# Mutational analysis of a minibinder against betaine–homocysteine S-methyltransferase 1

The binder covers a surface of betaine–homocysteine S-methyltransferase 1 made up of strand edges, the helices flanking them and several loops. The starting design is a 68-residue minibinder, and each variant is built on the running best and compared with it. All structures and binding effects described here are computed rather than measured.

Target sequence: MAPVGGKKAKKGILERLNSGEVMIGDGGFVFALEKRGYVKAGPWTPEAAVEHPEAVRQLHREFLRAGSNVMQTFTFYASEDKLENRGNYVAEKISGQKVNEAACDIARQVADEGDALVAGGVSQTPSYLSCKRETEVKKVFQQQLEVFMKKNVDFLIAEYFEHVEEAVWAVEALKASGKPVAATMCIGPEGDLHGVAPGECAVRLVKAGASIVGVNCHFDLTTSLQTVKLMKEGLEAVGLKAHLMSQPLAYHTPDCGKQGFIDLPEFPFASLLATQNF

Starting binder sequence: MTRIIVIDNDDDGKKTVRIFKIPDSDDEPDDDDDDEELIEFAREALELIDDDDDSTIIIVFFFSFRRR

A model of the two together, with the target as the first chain:
């Protein structure tokens, strides 16, 4: 029997959830790091794991100290195609492999200081938005997955998807690892950007192999929970079950459109907290 | 003010909700209305799992919370 990550006997995410444990995720890295001055307004990118490893490590430790049970690798937008599209000077010198490896190493170091699991994260891609074929989009996720497997993360998260089609492709690619897969979409009660309702989104994700489904970002507390409830109801209606996940946005979004806080008229690209590269 | 929702099991196995606070700056006001909103969110989320024995909710977390 080979050791896993240098430790034995840690219960996996599904064992803990199946026993009734509520798992506490970590908080928003991008907003916190930007507020602390380590990430600049514009494209959000995980290069801080290489450029400012102490800042990333400290934030993980703050979440662990607060009670978080999940250390999600800071690999949001760390796909190779996203890093290439940025034109970020540092990203041109640092490969996506190195960014993902650094993020995994830091998350594992901190998780091992406590009772936390490491989740390897992928997110929506420029390849999907530019209409690349399914196999090409899956290859992008598979490149990050290779690093997550080498670093032996405890489970995988496909997060921040506006289109259920892409999220399904991510889940299918990640499921090939044999590790548990969580999938979250940044959608509200009206569904994804192609009009697929939240319940149907959840059904497709579970059928693709996700054991955990839910939402992250874009919408506030109330709206996010409403969407998760619709996802649960959709699964029940067809006899499927999954664990649920909710990571709401810190801002109130009562009058937003389908893209949540991005659609608010007071949220142009000039706001520090609303800065986006799109 | 960064707030983290922490859900603990007590000695009886009941889940309790508390808020762990990390100041983002020394000048930020501490608004109890934000705490109440987060506690209600956590209670509603926990109600989603109290319906059955086969699924649980995962991951409730913190964020910087600011009203307009």
């Amino acid at each position: 029997m080979a050791p896993v990550g240098g430790k034995k006997a840690k219960k996996g995410i599904l064992e803990r959830l199946n026993s009734g444990e509520v798992m506490i995720g970590d908080g928003g890295f991008v907003f916190a790091l930007e507020k602390r001055g380590y990430v600049k307004a514009g494209p959000w990118t995980p290069e801080a794991a290489v450029e400012h490893p102490e800042a990333v490590r400290q934030l993980h430790r703050e979440f662990l100290r607060a009670g978080s049970n999940v250390m999600q690798t800071f690999t949001f937008y760390a796909s190779e195609d996203k890093l290439e599209n940025r034109g970020n000077y540092v990203a041109e010198k640092i490969s996506g492999q190195k960014v993902n490896e650094a993020a995994c190493d830091i998350a594992r170091q901190v998780a091992d200081e406590g009772d936390a699991l490491v989740a390897g994260g992928v997110s929506q891609t420029p390849s999907y938005l530019s209409c690349k074929r399914e196999t090409e989009v899956k290859k992008v996720f598979q490149q990050q997955l290779e690093v997550f497997m080498k670093k032996n993360v405890d489970f995988l998260i496909a997060e921040y998807f506006e289109h259920v089609e892409e999220a399904v492709w991510a889940v299918e690619a990640l499921k090939a690892s044999g590790k548990p897969v969580a999938a979250t979409m940044c959608i509200g009660p009206e569904g994804d950007l192609h009009g697929v309702a939240p319940g149907e989104c959840a059904v497709r994700l579970v059928k693709a192999g996700a054991s955990i489904v839910g939402v992250n970002c874009h919408f506030d507390l109330t709206t996010s929970l409403q969407t998760v409830k619709l996802m649960k109801e959709g699964l029940e209606a067809v006899g499927l079950k999954a664990h649920l996940m909710s990571q709401p946005l810190a801002y109130h979004t009562p009058d937003c459109g389908k893209q949540g806080f991005i659609d608010l008229p007071e949220f142009p690209f000039a706001s520090l907290l609303a800065t986006q590269n799109f | 003010m960064t707030r983290i929702i922490v859900i603990d099991n007590d000695d009886d196995g009941k889940k309790t909700v508390r808020i762990f606070k990390i100041p983002d700056s020394d000048d930020e006001p501490d608004d109890d209305d934000d705490d109440e909103e987060l506690i209600e969110f956590a209670r509603e989320a926990l109600e989603l799992i109290d319906d059955d024995d086969d699924s649980t909710i995962i991951i409730v977390f913190f964020f910087s919370f600011r009203r307009r």

## p.Ile4Gln/p.Phe63Asp

Binder Ile4, in the first strand, contacts target Ala66, and binder Phe63, in a loop, rests on target Leu249 and Ala250. The variant is predicted to be a stronger binder and becomes the running best. Gln4 keeps Ala66, reaches target Ile24 and hydrogen-bonds to target Ser68 and the Gly25 backbone, while Asp63 makes only marginal contact. The added hydrogen bonds may explain the gain, although neither mutation is tested alone.

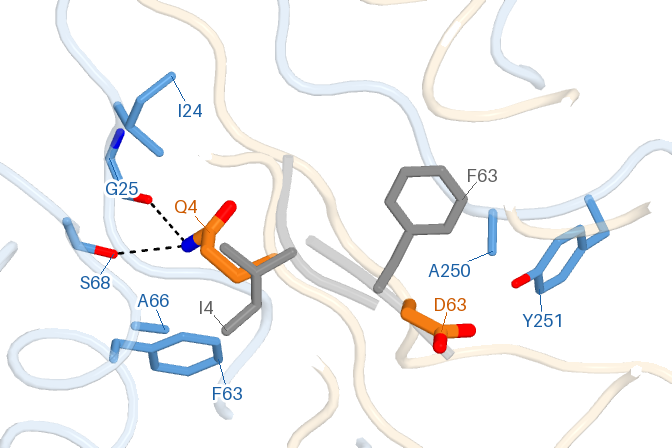
p.Ile4Gln/p.Phe63Asp near target Ile24, Gly25, Ser68 and Ala250, with old side chains gray, new ones orange and target residues blue. In every panel, a dashed line is a polar contact in that particular model; some don't hold up in repeat predictions, and the text doesn't count them.

## p.Phe20Leu/p.Phe41Ile

Binder Phe20, in the second strand, lies against target Arg65 and Ala66; helical Phe41 covers target Leu221, Leu225 and Pro248. Together, these mutations severely compromise predicted affinity and are discarded. No reliable binding mode emerges. A shorter, branched side chain at position 41 may underfill the hydrophobic patch, but Leu20 could also contribute.

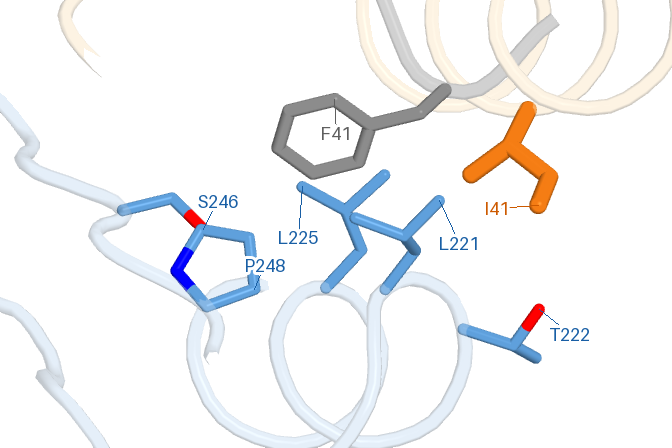
p.Phe41Ile, overlaid on the earlier design's pose, with target Leu221, Leu225 and Pro248.

## p.Ile7Val/p.Asp54Val/p.Thr56Ile/p.Ile59Thr

Binder Ile7 contacts target Val22 and Ile24, and Asp54 forms a salt bridge with target Lys241. In and just after the third strand, Thr56 and Ile59 pair their backbones with the target, the former at Leu244 and the latter at Met23 and Gly25. The variant binds more tightly in the prediction, and all four mutations are carried forward.

The pose shifts. Val7 retains its partners, Val54 meets target Leu244, and Ile56 contacts target Val22 and Leu244 while pairing with Met23. Thr59 pairs with target Ser246 and hydrogen-bonds to the Gly25 backbone. The strand appears to slip by about one residue, which may match its side chains better to the surface.

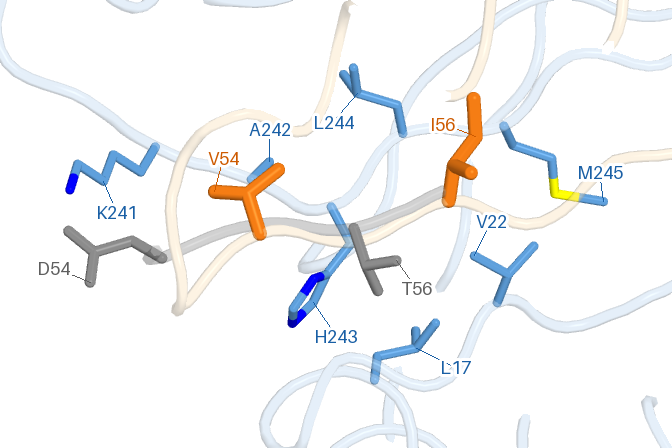
p.Thr56Ile and p.Asp54Val with target Leu17, Val22, Lys241 and Leu244.

## p.Phe41Met/p.Asp51Glu/p.Ser64Gly/p.Arg67Gln

Binder Phe41 occupies its hydrophobic patch, Asp51 has no persistent partner, and Ser64 grazes target Ala250. Arg67 hydrogen-bonds to target Tyr251 and forms salt bridges with target Asp255 and Glu266. The variant loses much of its predicted affinity and is dropped. It cannot be placed with confidence; loss of either the aromatic ring or the positive charge is a plausible cause.

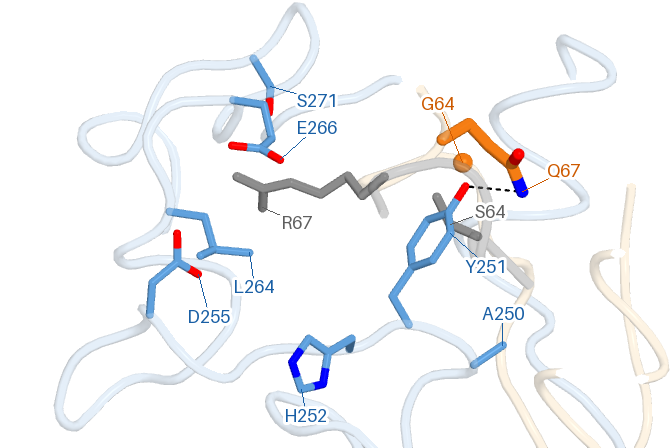
p.Arg67Gln and p.Ser64Gly with target Ala250, Tyr251, Asp255 and Glu266.

## p.Asn9Ala/p.Phe61Trp

Binder Asn9 skims target Gly20, Glu21 and Val22. Loop residue Phe61 contacts target Gly27, Gly28, Cys217, Gln247 and Leu249 and pairs its backbone with Pro248. This form is predicted to perform about on a par with the running best, which stays unchanged. Ala9 has no lasting contact, and Trp61 keeps all of these partners except Gln247, suggesting that the larger ring fits but adds little.

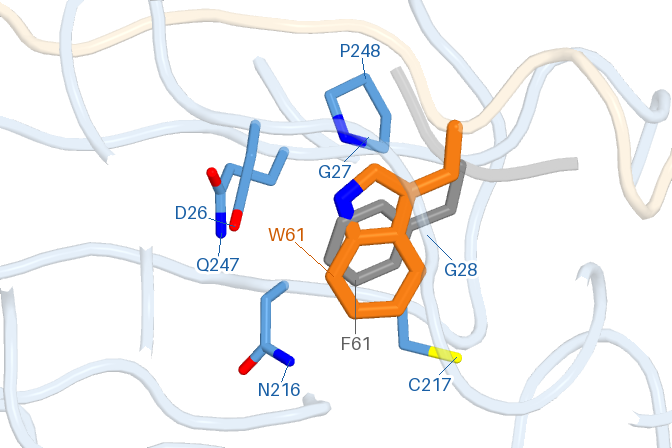
p.Phe61Trp with target Gly27, Gly28, Cys217, Gln247 and Pro248.

## p.Phe20Arg/p.Asp33Glu

Binder Phe20 now rests on target Ala66, while helical Asp33 makes no regular contact. The variant is a stronger binder in the model and becomes the running best. Arg20 keeps Ala66 and adds a hydrogen bond to the backbone of target Arg65, a natural role for a long side chain with a polar tip. Glu33 remains unengaged, so Arg20 is the likelier contributor, though new contacts also appear at binder Thr59, Ser64 and Phe65.

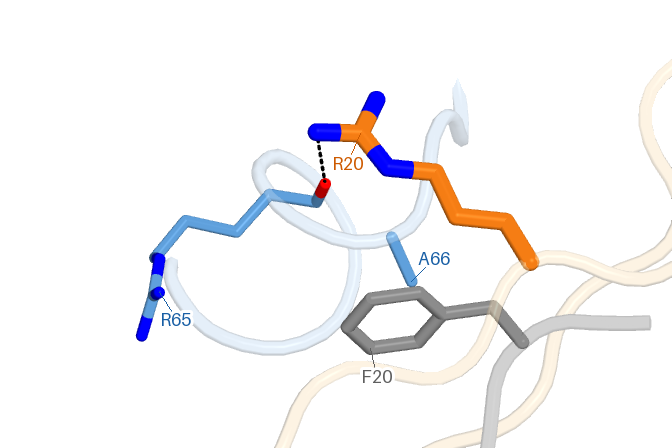
p.Phe20Arg with target Arg65 and Ala66.

## p.Ile49Val/p.Phe65Tyr

Both positions lie in binder loops: Ile49 brushes target Val22 and Leu244, and Phe65 contacts target Phe31, Leu249, Tyr251, Phe261 and Phe269. With these mutations, computed affinity is roughly conserved, and neither is adopted. Tyr65 only grazes Tyr251 and Phe269, whereas Val49 settles onto Leu244 and binder Asp52 gains a salt bridge with target Lys232. The changes may offset each other, or the aromatic contacts may matter little.

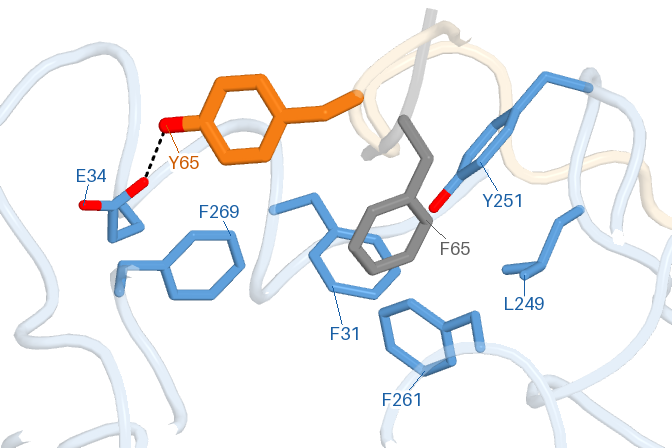
p.Phe65Tyr with target Phe31, Leu249, Tyr251, Phe261 and Phe269.

## p.Ile22Pro/p.Phe41Ile

Binder Ile22, in the second strand, contacts target Arg65 and Ala66, and Phe41 spans target Leu221, Leu225 and Pro248. The variant is predicted to bind far more loosely and is rejected. Ile41 keeps both leucines but misses Pro248, Pro22 loses steady contact, and binder Gln4 loses its hydrogen bonds to target Gly25 and Ser68. Proline lacks a backbone NH and may distort the strand, compounding the thinner packing at position 41.

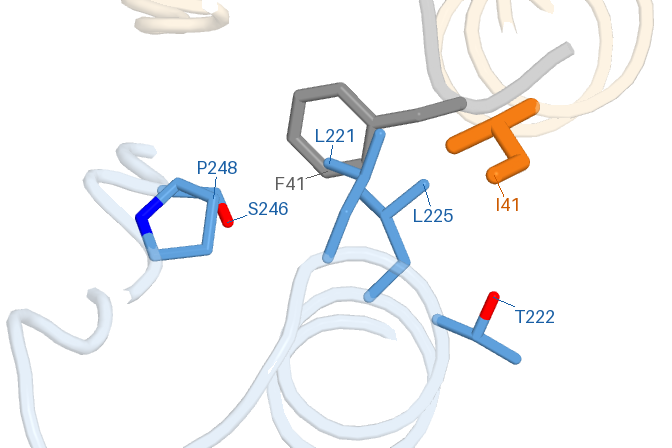
p.Phe41Ile with target Leu221, Leu225, Ser246 and Pro248.

## p.Ile57Glu/p.Phe61Trp

Binder Ile57, in the third strand, sits among target Leu17, Met23, Phe155, Ile212 and Met245, while Phe61 lies over target Gly27 and Gly28. The variant loses predicted affinity and is not kept. Glu57 preserves the backbone pairing and hydrogen-bonds to target Gln247 and the Gly25 backbone, but leaves Leu17, Phe155 and Ile212. Because Trp61 was tolerated alongside Ala9, the likelier cause is a carboxylate at this hydrophobic site.

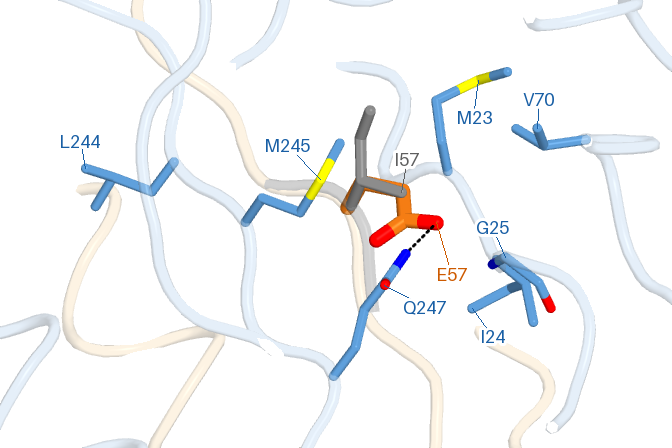
p.Ile57Glu with target Met23, Gly25, Met245 and Gln247.

## p.Ile5Tyr/p.Leu48Arg

Binder Ile5 makes glancing contact with target Ile24. Helical Leu48 lies against target Val228 and Lys229, with a backbone hydrogen bond to Lys232. This form performs far worse than the running best in the prediction and is set aside. It has no dependable pose. Arg48 would bring positive charge close to two target lysines, although the bulkier Tyr5 might also disturb the binder's fold.

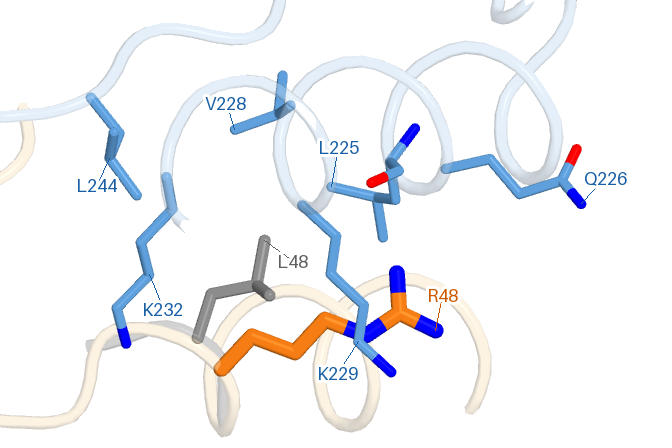
p.Leu48Arg, overlaid on the earlier design's pose, with target Val228, Lys229 and Lys232.

## p.Gln4Tyr/p.Leu46Lys/p.Asp53Glu/p.Val60Ala

Binder Gln4 hydrogen-bonds to target Gly25 and Ser68, and Leu46 lightly touches target Val22. Asp53 forms a salt bridge with target Lys241, and Val60 contacts target Leu221 and Ala250. The variant is predicted to be a much weaker binder and is discarded. Its placement is too uncertain to assign contacts. Tyrosine may be unable to reproduce the glutamine's hydrogen bonds, and alanine offers less packing surface, but the effects cannot be separated.

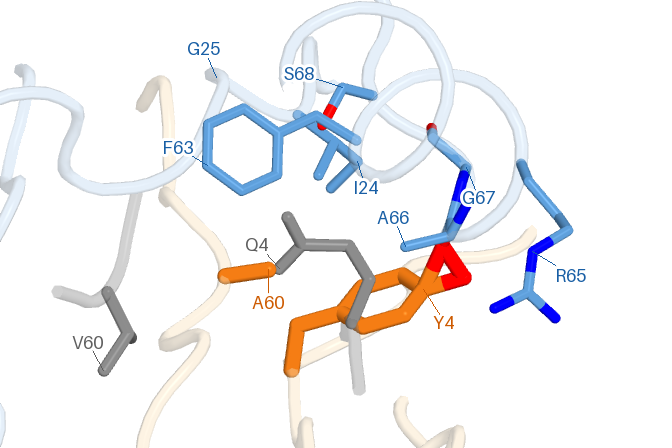
p.Gln4Tyr and p.Val60Ala, with target residues including Ile24, Gly25, Ala66 and Ser68.

## p.Gln4Phe/p.Ile5Leu/p.Asp53Asn/p.Arg68Gly

Binder Gln4 and Asp53 hold the same polar contacts, Ile5 grazes target Ile24, and terminal Arg68 has no stable partner. These mutations compromise modelled affinity and are not retained. Phe4 spreads over target Ile24, Phe63, Ala66, Gly67 and Ser68 but forms neither hydrogen bond, and neutral Asn53 loses the salt bridge. Leu5 and Gly68 engage no more than their predecessors. The wider packing apparently fails to repay the lost polar interactions.

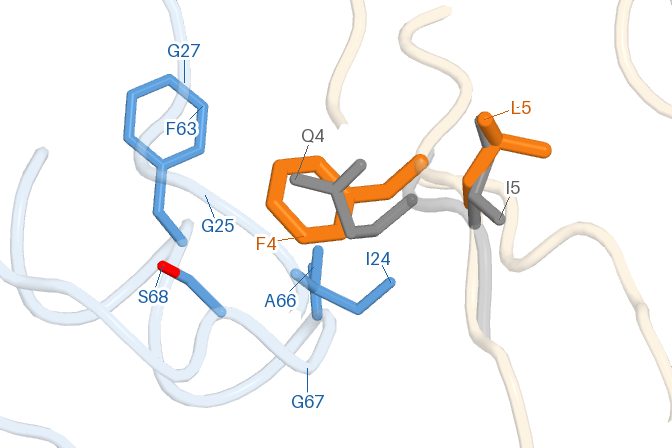
p.Gln4Phe and p.Ile5Leu with target Ile24, Gly25, Phe63, Ala66 and Ser68.

## p.Arg20Phe/p.Glu37Leu/p.Phe41Arg/p.Ser55His

Binder Arg20 hydrogen-bonds to the target Arg65 backbone, Glu37 hydrogen-bonds to target His252, and Phe41 covers its hydrophobic patch. Ser55 fits against target Leu17 and Gly20 and forms hydrogen bonds with Glu21, His243 and Leu244. The variant is expected to bind far more loosely and is dropped. No credible pose is obtained. Arg41 would put charge on a nonpolar surface and His55 may crowd its site, while the other two mutations remove hydrogen-bonding groups.

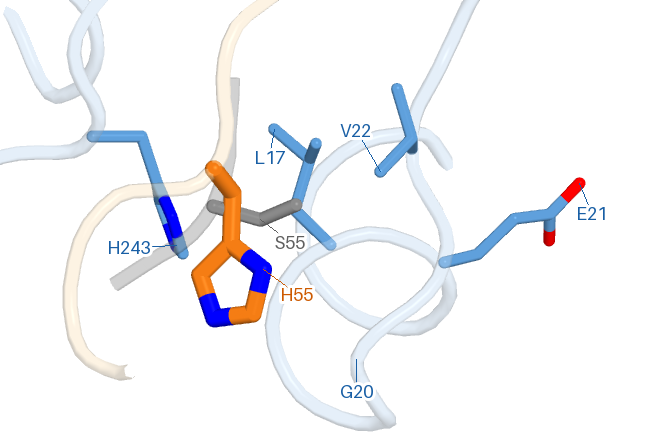
p.Ser55His with target Leu17, Gly20, Glu21 and His243.

## p.Thr2Ile/p.Ile22Val/p.Asp24Thr/p.Phe61Asp

Binder Thr2 hydrogen-bonds to target Glu62 and touches target Phe63, and Ile22 contacts target Arg65 and Ala66. Asp24 lies near the like-charged Glu62, and Phe61 covers target Gly27, Gly28, Cys217, Gln247 and Leu249. The variant gains predicted affinity and becomes the running best.

Ile2 keeps only target Phe63, Val22 retains both partners, and Thr24 rests on Glu62. Asp61 contacts target Gly28, Phe31 and Leu249 and preserves backbone pairing with Pro248 and Ala250. Relief of charge repulsion at position 24 may drive the gain, and a ring at position 61 appears dispensable in this combination.

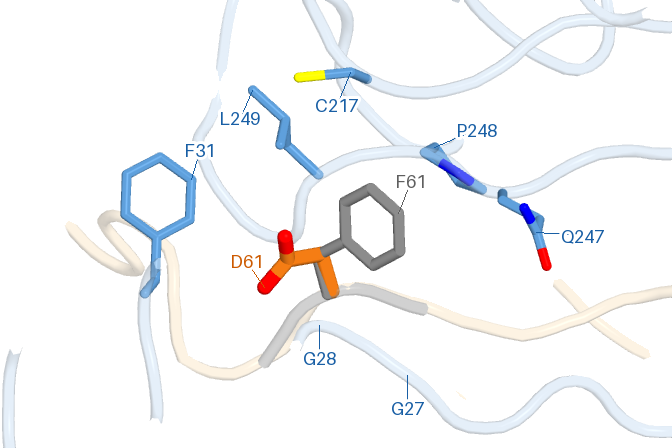
p.Phe61Asp with target Gly28, Phe31, Pro248 and Leu249.

## Final design and interface preferences

This last variant is the overall best, with a confidently modelled interface and far better predicted binding than the starting design.

Final binder sequence: MIRQIVVDNDDDGKKTVRIRKVPTSDDEPDDDEDDEELIEFAREALELIDDDDVSIIITVDFDSFRRR

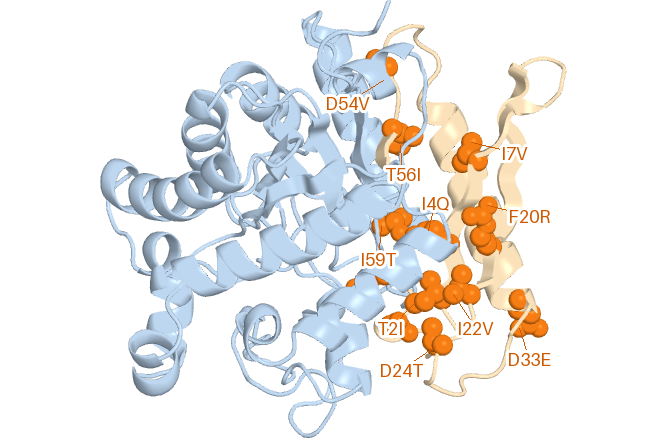
The final complex, with the target pale blue, the binder pale orange and side chains that differ from the start shown as orange spheres.

The predictions favor a binder whose residues 55–61 form backbone hydrogen bonds with target Met23 and Gly25 on one side and Leu244, Ser246, Pro248 and Ala250 on the other. Along this segment they favor a small polar residue at 55, branched hydrophobic residues at 56–58 and 60, and threonine at 59. Binder Ile57 fills the site around target Met23, Phe155 and Ile212, whereas position 61 accommodates either an aromatic ring or aspartate.

On the binder helix, the models favor Phe41 over target Leu221, Leu225 and Pro248, and Leu48 against Val228. Every variant replacing Phe41 fares far worse, although each carries other mutations. Around target Ala66, they favor the hydrogen-bonding side chains of binder Gln4 and Arg20, and a neutral residue at 24 beside target Glu62. Acidic binder loop residues complement target Lys35, Lys232 and Lys241.

The same predictions, all drawn from combined mutations, argue against charge at binder positions 41 and 57, positive charge at 48, aromatic rings at 4, a bulky residue at 55 and proline at 22.